# Side-chain swaps in a minibinder against an HPr family protein

The target is an HPr family phosphocarrier protein from Planctomycetia.

Target sequence: MVSGDAYQEDEVPGQVKGGDMARRSETRKVTVAHAPGLHARPCLAIVNTVRRFQSEVTICNGDKVANAAEILEIMSLGVPQGTEVTLHAKGPDALEAIDTLEKLFVDNFGFES

Starting binder sequence: SEQEAREEGMIHEKLLAFAARLRKKPGATKAEIRREFREFFERVAAKLESPEVIEVFRQQVRLALEGFLAAQ

Predicted structure:
């Protein structure tokens, strides 16, 4: 039994849910479907998108991890076409950030296939 | 195009190599770092034929410079 008044479940310590925005954590797998992979334009789009959010976002390609706000780190991942990468977002707007980034990958970074 | 894909690969590799070399130069002022990035951009852009790739490269170099200066 939680204490019987004023408590919101989103404020319960030790539970991840809406009461502590800094504890929001989202993970999503996305695929780079369009050739030529995570080259110049996709990297630009990712950085520009991530910079609009308060959450820290990382991109993982196997053992390689990049801060998605840093263009040189994303470029260093070496992600070719057809590669599935994992997005991690942590922060107050993590869900919105990761949804927006997923849409960017799904929309093929604005490229025509 | 095939040419643009080739040029995009070239700017990708050259920017990574340039940033790695510049990180090895301790004690550079922000003005010196900005000059190094401008000269690098001009050198590589002179080898590019696609105006679209040149503009992408310009934006990449700008973002890389911002990240480099913030890490000082």
């Amino acid at each position: 039994m939680v204490s019987g008044d004023a408590y919101q479940e989103d404020e319960v310590p030790g539970q991840v849910k809406g009461g502590d925005m800094a504890r929001r954590s989202e993970t999503r797998k996305v695929t780079v479907a369009h050739a030529p992979g995570l080259h110049a334009r996709p990297c630009l789009a990712i950085v520009n998108t991530v910079r609009r959010f308060q959450s820290e976002v990382t991109i993982c390609n196997g053992d390689k991890v990049a801060n998605a706000a840093e263009i040189l780190e994303i470029m260093s991942l070496g992600v070719p076409q057809g590669t599935e990468v994992t997005l991690h977002a942590k922060g107050p707007d993590a869900l919105e950030a990761i949804d927006t980034l997923e849409k960017l990958f799904v929309d093929n970074f604005g490229f025509e296939s | 195009s095939e040419q643009e894909a080739r040029e995009e690969g070239m700017i990708h590799e050259k920017l990574l190599a340039f940033a790695a070399r510049l990180r090895k130069k301790p004690g550079a002022t922000k003005a010196e770092i900005r000059r190094e990035f401008r000269e690098f951009f001009e050198r590589v852009a002179a080898k590019l034929e696609s105006p679209e790739v040149i503009e992408v490269f310009r934006q990449q170099v700008r973002l890389a410079l911002e990240g480099f200066l913030a890490a000082q």

All structures and effects on binding described here come from computation, not experiment.

## Step 1

The binder receives E8→Y, L16→H, Q59→V and A64→W. Originally, E8 forms a salt bridge with target R41, while L16 meets target M75 and S76, Q59 target L44, and A64 target L72. The combination is predicted to be severely damaging, and the starting design remains the running best. No reliable complex emerges; losing the charge pair or crowding the small alanine site could be responsible.

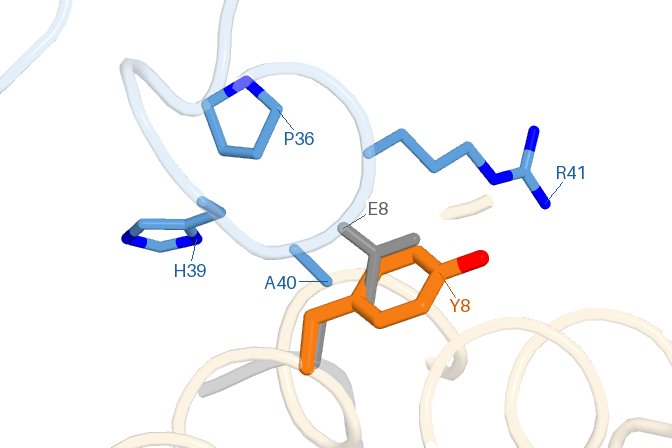
E8→Y overlaid on the earlier pose near target H39 and R41, with the old side chain gray, the new orange and target residues blue. Only one of the repeated predictions is pictured each time, with dashes for its possible hydrogen bonds; only those that persist from model to model count as bonds in the text.

## Step 2

L15→T, L16→W and A19→P replace helix 1 residues that together cover target L72, M75 and S76, while Q59→W replaces a neighbour of target L44. Affinity is expected to be sharply reduced. The binder cannot be placed with confidence, but proline probably disrupts the helix, and two tryptophans may be hard to accommodate.

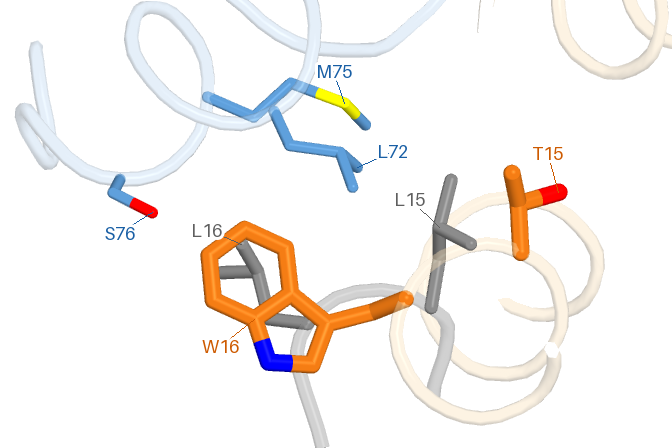
L16→W and L15→T beside target L72, M75 and S76.

## Step 3

H12→V removes a hydrogen bond donor to the backbone of target M75. Alongside it, L63→N and A64→I alter residues lying against target V47, I71 and L72. Together they are predicted to impair binding greatly. The binding geometry is uncertain, although polar asparagine is a plausible misfit beside two aliphatic target side chains.

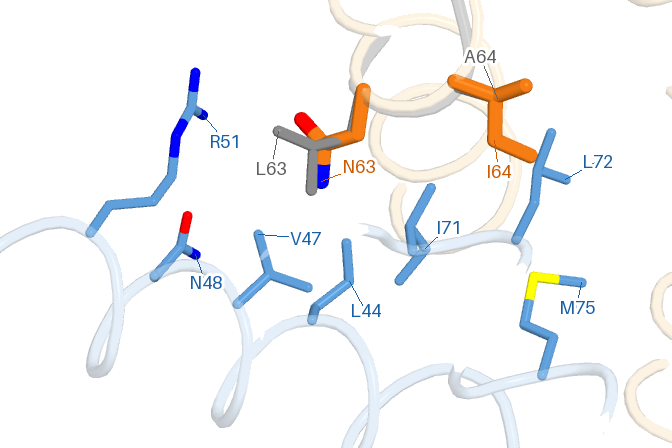
L63→N and A64→I overlaid on the earlier pose near target V47, I71 and L72.

## Step 4

A5→L in helix 1 and A31→E in helix 2 replace alanines with no lasting target contact. The pair is predicted to be advantageous, and both swaps enter the running best. L5 grazes target H34 and P36, E31 makes no steady contact, and binder E8 now rests against target A40. Leucine may extend the nonpolar edge of the interface, but such light contacts explain little.

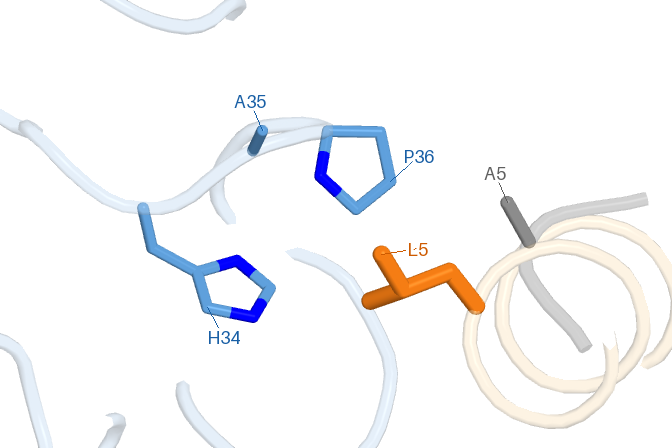
A5→L beside target H34, A35 and P36.

## Step 5

E8→Q and E66→L remove the charges that pair with target R41 and R51. L63→Q changes the contact with target V47 and I71, and R23→Y a residue brushing target L72. This set is expected to reduce affinity drastically. No dependable pose results, and the likely cost is losing both salt bridges while making a hydrophobic site polar.

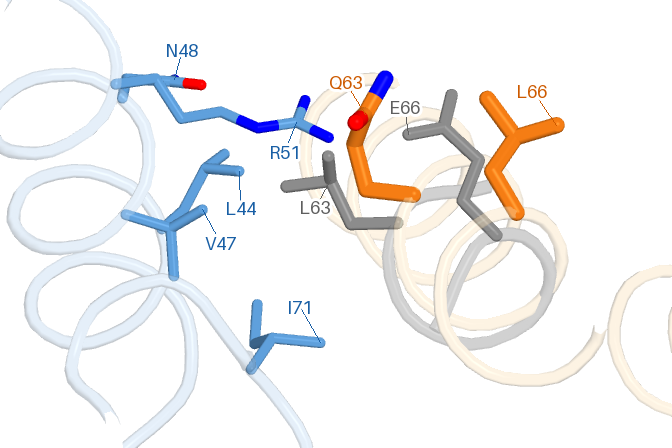
L63→Q and E66→L overlaid on the earlier pose near target V47, R51 and I71.

## Step 6

The swaps are H12→M, Q60→L and G67→N. H12 lies against target H39 and M75, hydrogen bonding to the latter's backbone; Q60 meets target A40 and I71; G67 skims target E70. Binding is predicted to improve, and all three are carried forward.

M12 gives up the hydrogen bond but spans target H39, A40 and M75, while L60 sits against target L44 and I71. N67 contacts target E70 and bonds to the backbone of target I71, and binder L63 gains target R51. Better nonpolar coverage and the new polar contact may both help, though their shares cannot be separated.

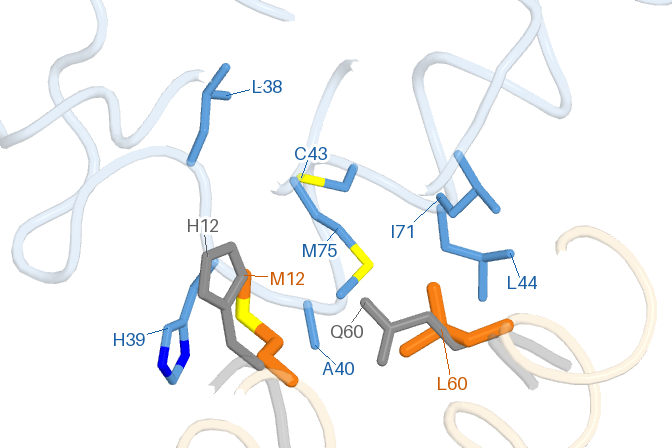
Q60→L and H12→M among target H39, A40, L44, I71 and M75.

## Step 7

V53→A shortens a residue without steady contact, and N67→Q lengthens the amide bonded to the backbone of target I71. The pair is predicted to be tolerated, leaving the running best unchanged. Q67 loses that bond but lies against target E70 and L72, while binder E8 and L63 shed some contacts. The asparagine's bond therefore appears dispensable.

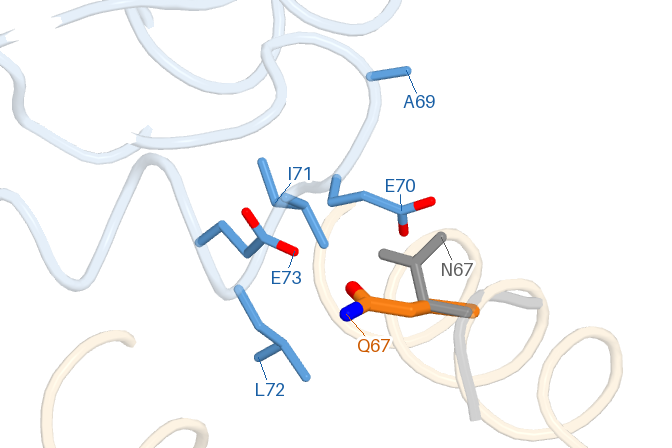
N67→Q beside target E70, I71 and L72.

## Step 8

L16→N, E52→S and Q59→M alter, respectively, a contact with target M75, a salt bridge to target R41 and a contact with target L44. The expected effect is reduced affinity. N16 only brushes the target, S52 hydrogen bonds to R41, and M59 retains L44. Weaker hydrophobic packing and the lost charge pair are both plausible causes.

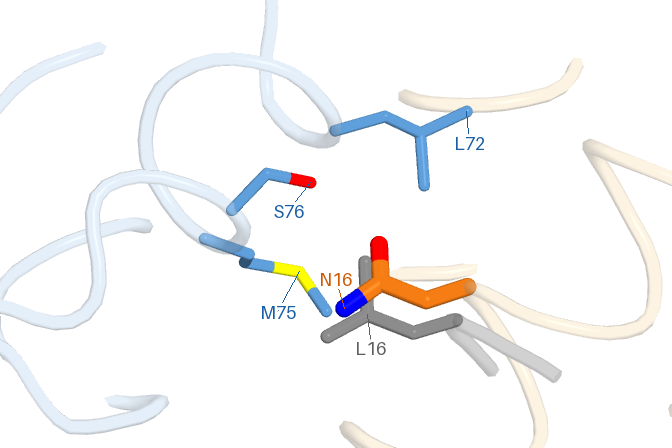
L16→N facing target L72, M75 and S76.

## Step 9

G9→Y and I11→L change residues that lightly touch target H39 and A40, and V53→W enlarges one with no steady partner. These swaps are predicted to be damaging. Y9 meets target H39 and bonds to the backbone of target P36, and W53 reaches target R41, but L11 disengages and binder L63 loses target R51. The added rings may disturb the fit elsewhere.

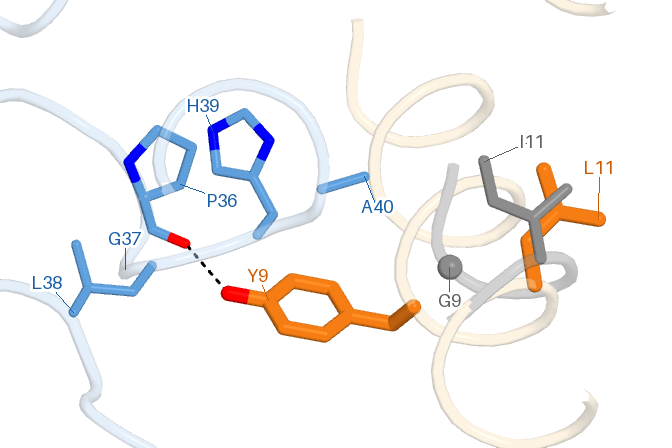
G9→Y and I11→L near target P36, H39 and A40.

## Step 10

This step combines A19→I, V53→L, L60→F and F68→Y. A19 and, faintly, F68 touch target L72; V53 has no regular partner; L60 meets target L44 and I71. Binding is predicted to be strongly impaired. I19 and Y68 keep the old contacts, and L53 reaches target R41. F60 leaves L44 and contacts target A40, C43, I71 and M75, suggesting that its ring cannot sit as leucine does.

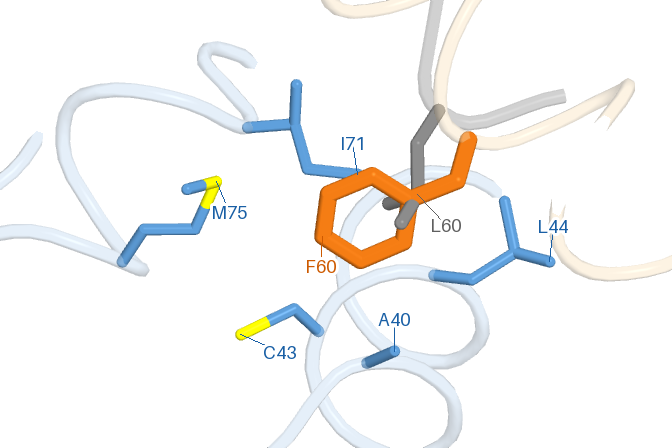
L60→F among target A40, C43, L44, I71 and M75.

## Step 11

M12→S shrinks the residue spanning target H39, A40 and M75, while A64→M enlarges one against target L72. Together they are expected to reduce affinity. S12 retains only M75, and although M64 still meets L72, binder L15 no longer does. Serine probably covers too little surface, and the methionine may crowd its neighbours.

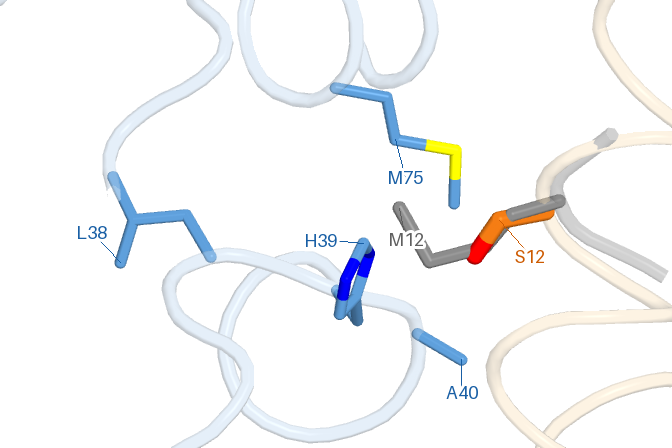
M12→S beside target H39, A40 and M75.

## Step 12

L60→F replaces the leucine against target L44 and I71, and E66→W the glutamate paired with target R51. The result is predicted to be highly damaging. F60 adds target A40 and M75 to its contacts, while W66 leans on R51 without balancing its charge. Both F60 variants fare badly, which hints at excess bulk, although the missing salt bridge could also account for this one.

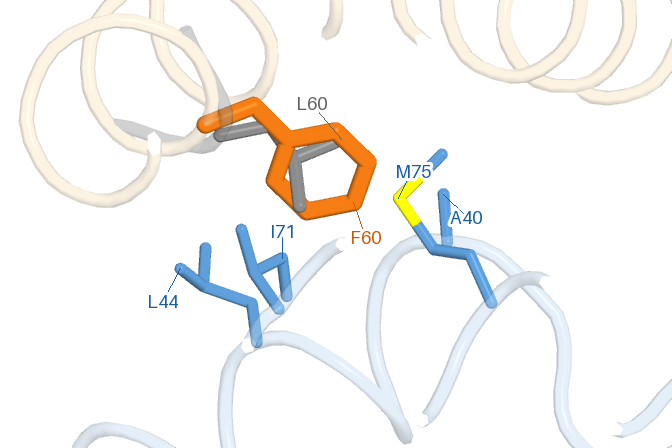
L60→F among target A40, L44, I71 and M75.

## Step 13

E8→D, E52→D and E66→D shorten the acids paired with target R41 and R51, while L63→I reshapes a residue against target V47, R51 and I71. This is predicted to impair binding. D8 keeps its salt bridge, but D52 scarcely reaches R41, and neither D66 nor I63 holds R51. Reach appears to matter as well as charge.

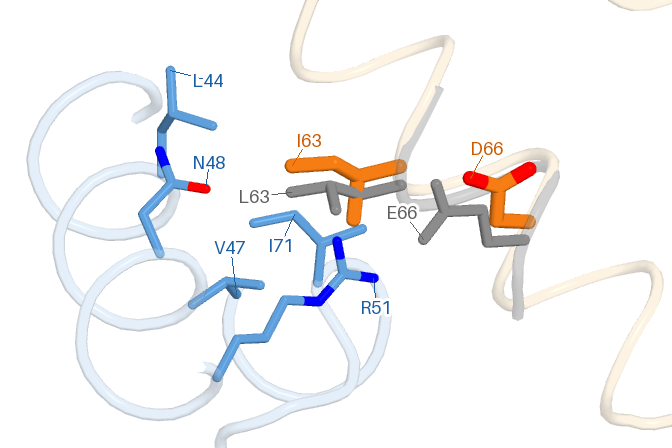
L63→I and E66→D near target V47, R51 and I71.

## Step 14

L5→H changes a residue grazing target P36 and H39, A19→M one against target L72, and E66→S the partner of target R51. A large reduction in affinity is expected. H5 and S66 make no steady contact, and M19 keeps L72 while binder A64 loses it. The broken salt bridge and crowding around L72 are likely contributors.

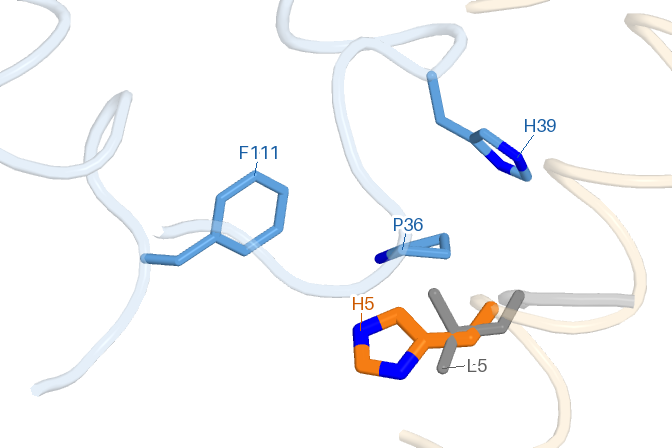
L5→H near target P36, H39 and F111.

## Step 15

K14→Q and the loop swap L48→I affect residues without steady target contact. L63→V trims the side chain against target V47, R51 and I71, and F68→M replaces one skimming target L72. The set is expected to enhance affinity and becomes the running best.

V63 keeps R51 and I71, while the other three make no lasting contact. Binder N67 gains a hydrogen bond to the backbone of target A69. Helix 3 may settle more comfortably, but that bond also appears in step 8, so it does not ensure a gain.

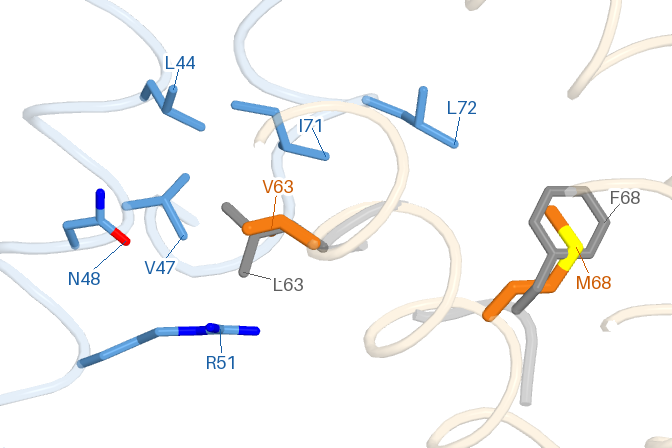
L63→V and F68→M near target V47, R51, I71 and L72.

## Step 16

E8→K reverses the charge facing target H39 and R41, and V53→I alters a faint R41 contact. L16→I changes the packing against target M75, and V63→A that against target R51 and I71. Binding is predicted to be severely impaired. No trustworthy complex is obtained, though repulsion between lysine and the target arginine is a reasonable suspect.

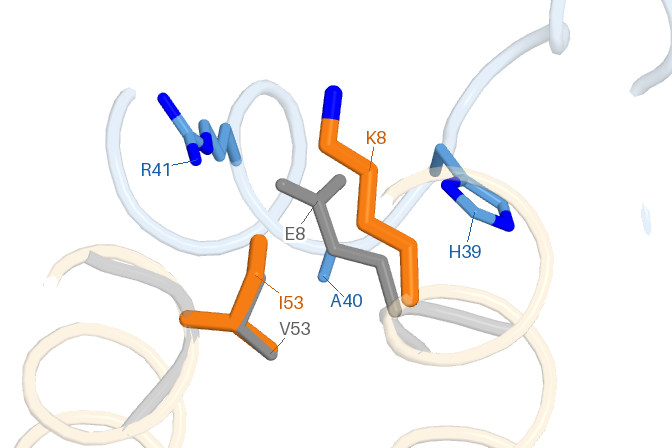
E8→K and V53→I overlaid on the earlier pose near target H39, A40 and R41.

## Step 17

L5→S and L15→M replace leucines touching target P36 and target L72 and M75, respectively. E52→M changes an acid now only grazing target R41, and E66→L the partner of target R51. The swaps are predicted to be damaging. M15 preserves its contacts and M52 meets R41, but S5 and L66 disengage. Binder V63 also loses R51, so releasing this arginine probably contributes.

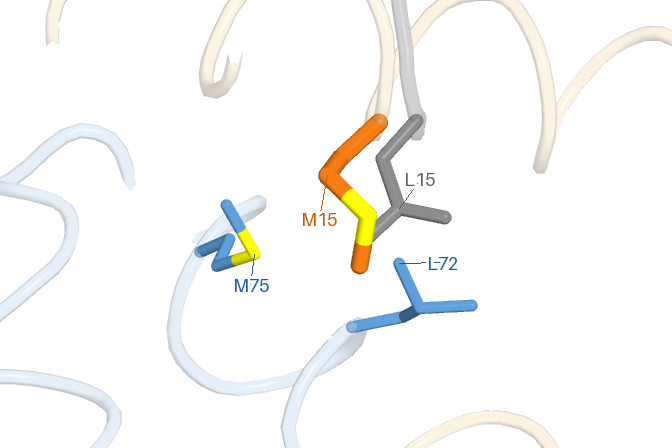
L15→M against target L72 and M75.

## Step 18

L5→E replaces the contact with target P36, while V63→L, N67→G and M68→F restore starting residues. Beforehand, V63 meets target R51 and I71, N67 bonds to the backbone of target A69 and I71, and M68 has no steady partner. The changes are predicted to be tolerated, but are not retained. L63 contacts target V47 and I71, while the P36 contact and both backbone bonds disappear, suggesting that none is essential.

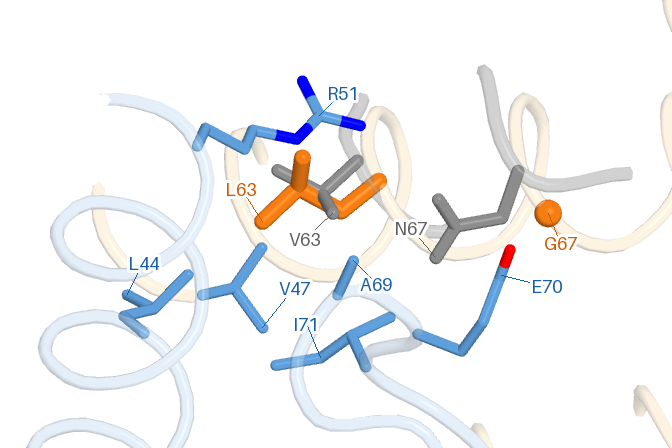
V63→L and N67→G near target V47, R51, A69 and I71.

## Step 19

L15→M and L16→T alter the leucines that together cover target L72 and M75, and E52→Q neutralizes an acid at the edge of target R41. Affinity is expected to be reduced. M15 keeps both partners, whereas T16 and Q52 lose steady contact. As in step 8, a polar residue at position 16 seems a poor match for the target methionine.

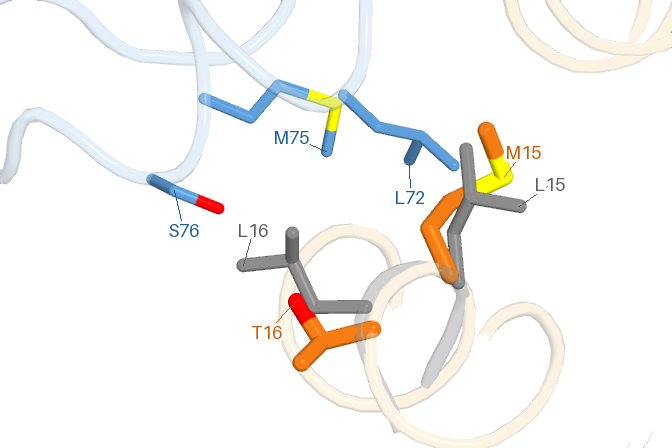
L15→M and L16→T facing target L72, M75 and S76.

## The resulting design and what the predictions favor

The best design overall comes from step 15 and is expected to have greatly enhanced affinity over the start. It carries A5→L, H12→M, K14→Q, A31→E, L48→I, Q60→L, L63→V, G67→N and F68→M.

Final binder sequence: SEQELREEGMIMEQLLAFAARLRKKPGATKEEIRREFREFFERVAAKIESPEVIEVFRQLVRVALENMLAAQ

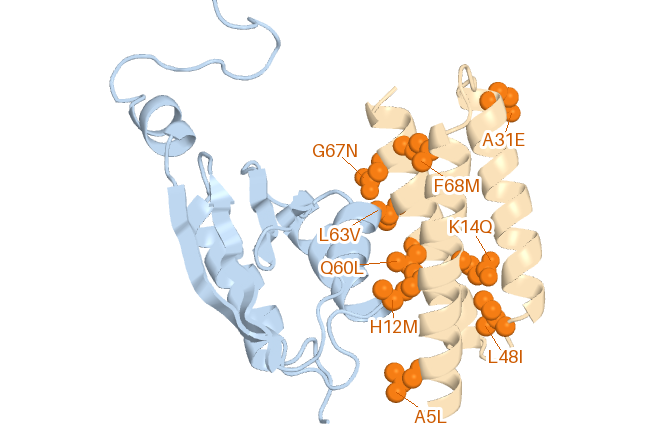
The final complex, with the target pale blue, the binder pale orange and side chains that differ from the start as orange spheres.

The predictions favor moderately sized nonpolar side chains on helices 1 and 3, covering target L44, I71, L72 and M75. In the binder, this means methionine at 12, leucine at 15, 16 and 60, valine or leucine at 63, and alanine at 19 and 64. Glutamates at 8 and 66 flank this patch and pair with target R41 and R51. Binder V56 and Q59 add packing, while the contacts of L5 and N67 appear optional.

Because every step combines swaps, these preferences are inferences. The predictions disfavor polar residues at binder positions 16 and 63, serine at 12, phenylalanine at 60, larger residues at 19 and 64, and loss of the negative charge at 8. They also weigh against shortening or neutralizing the glutamate at 66.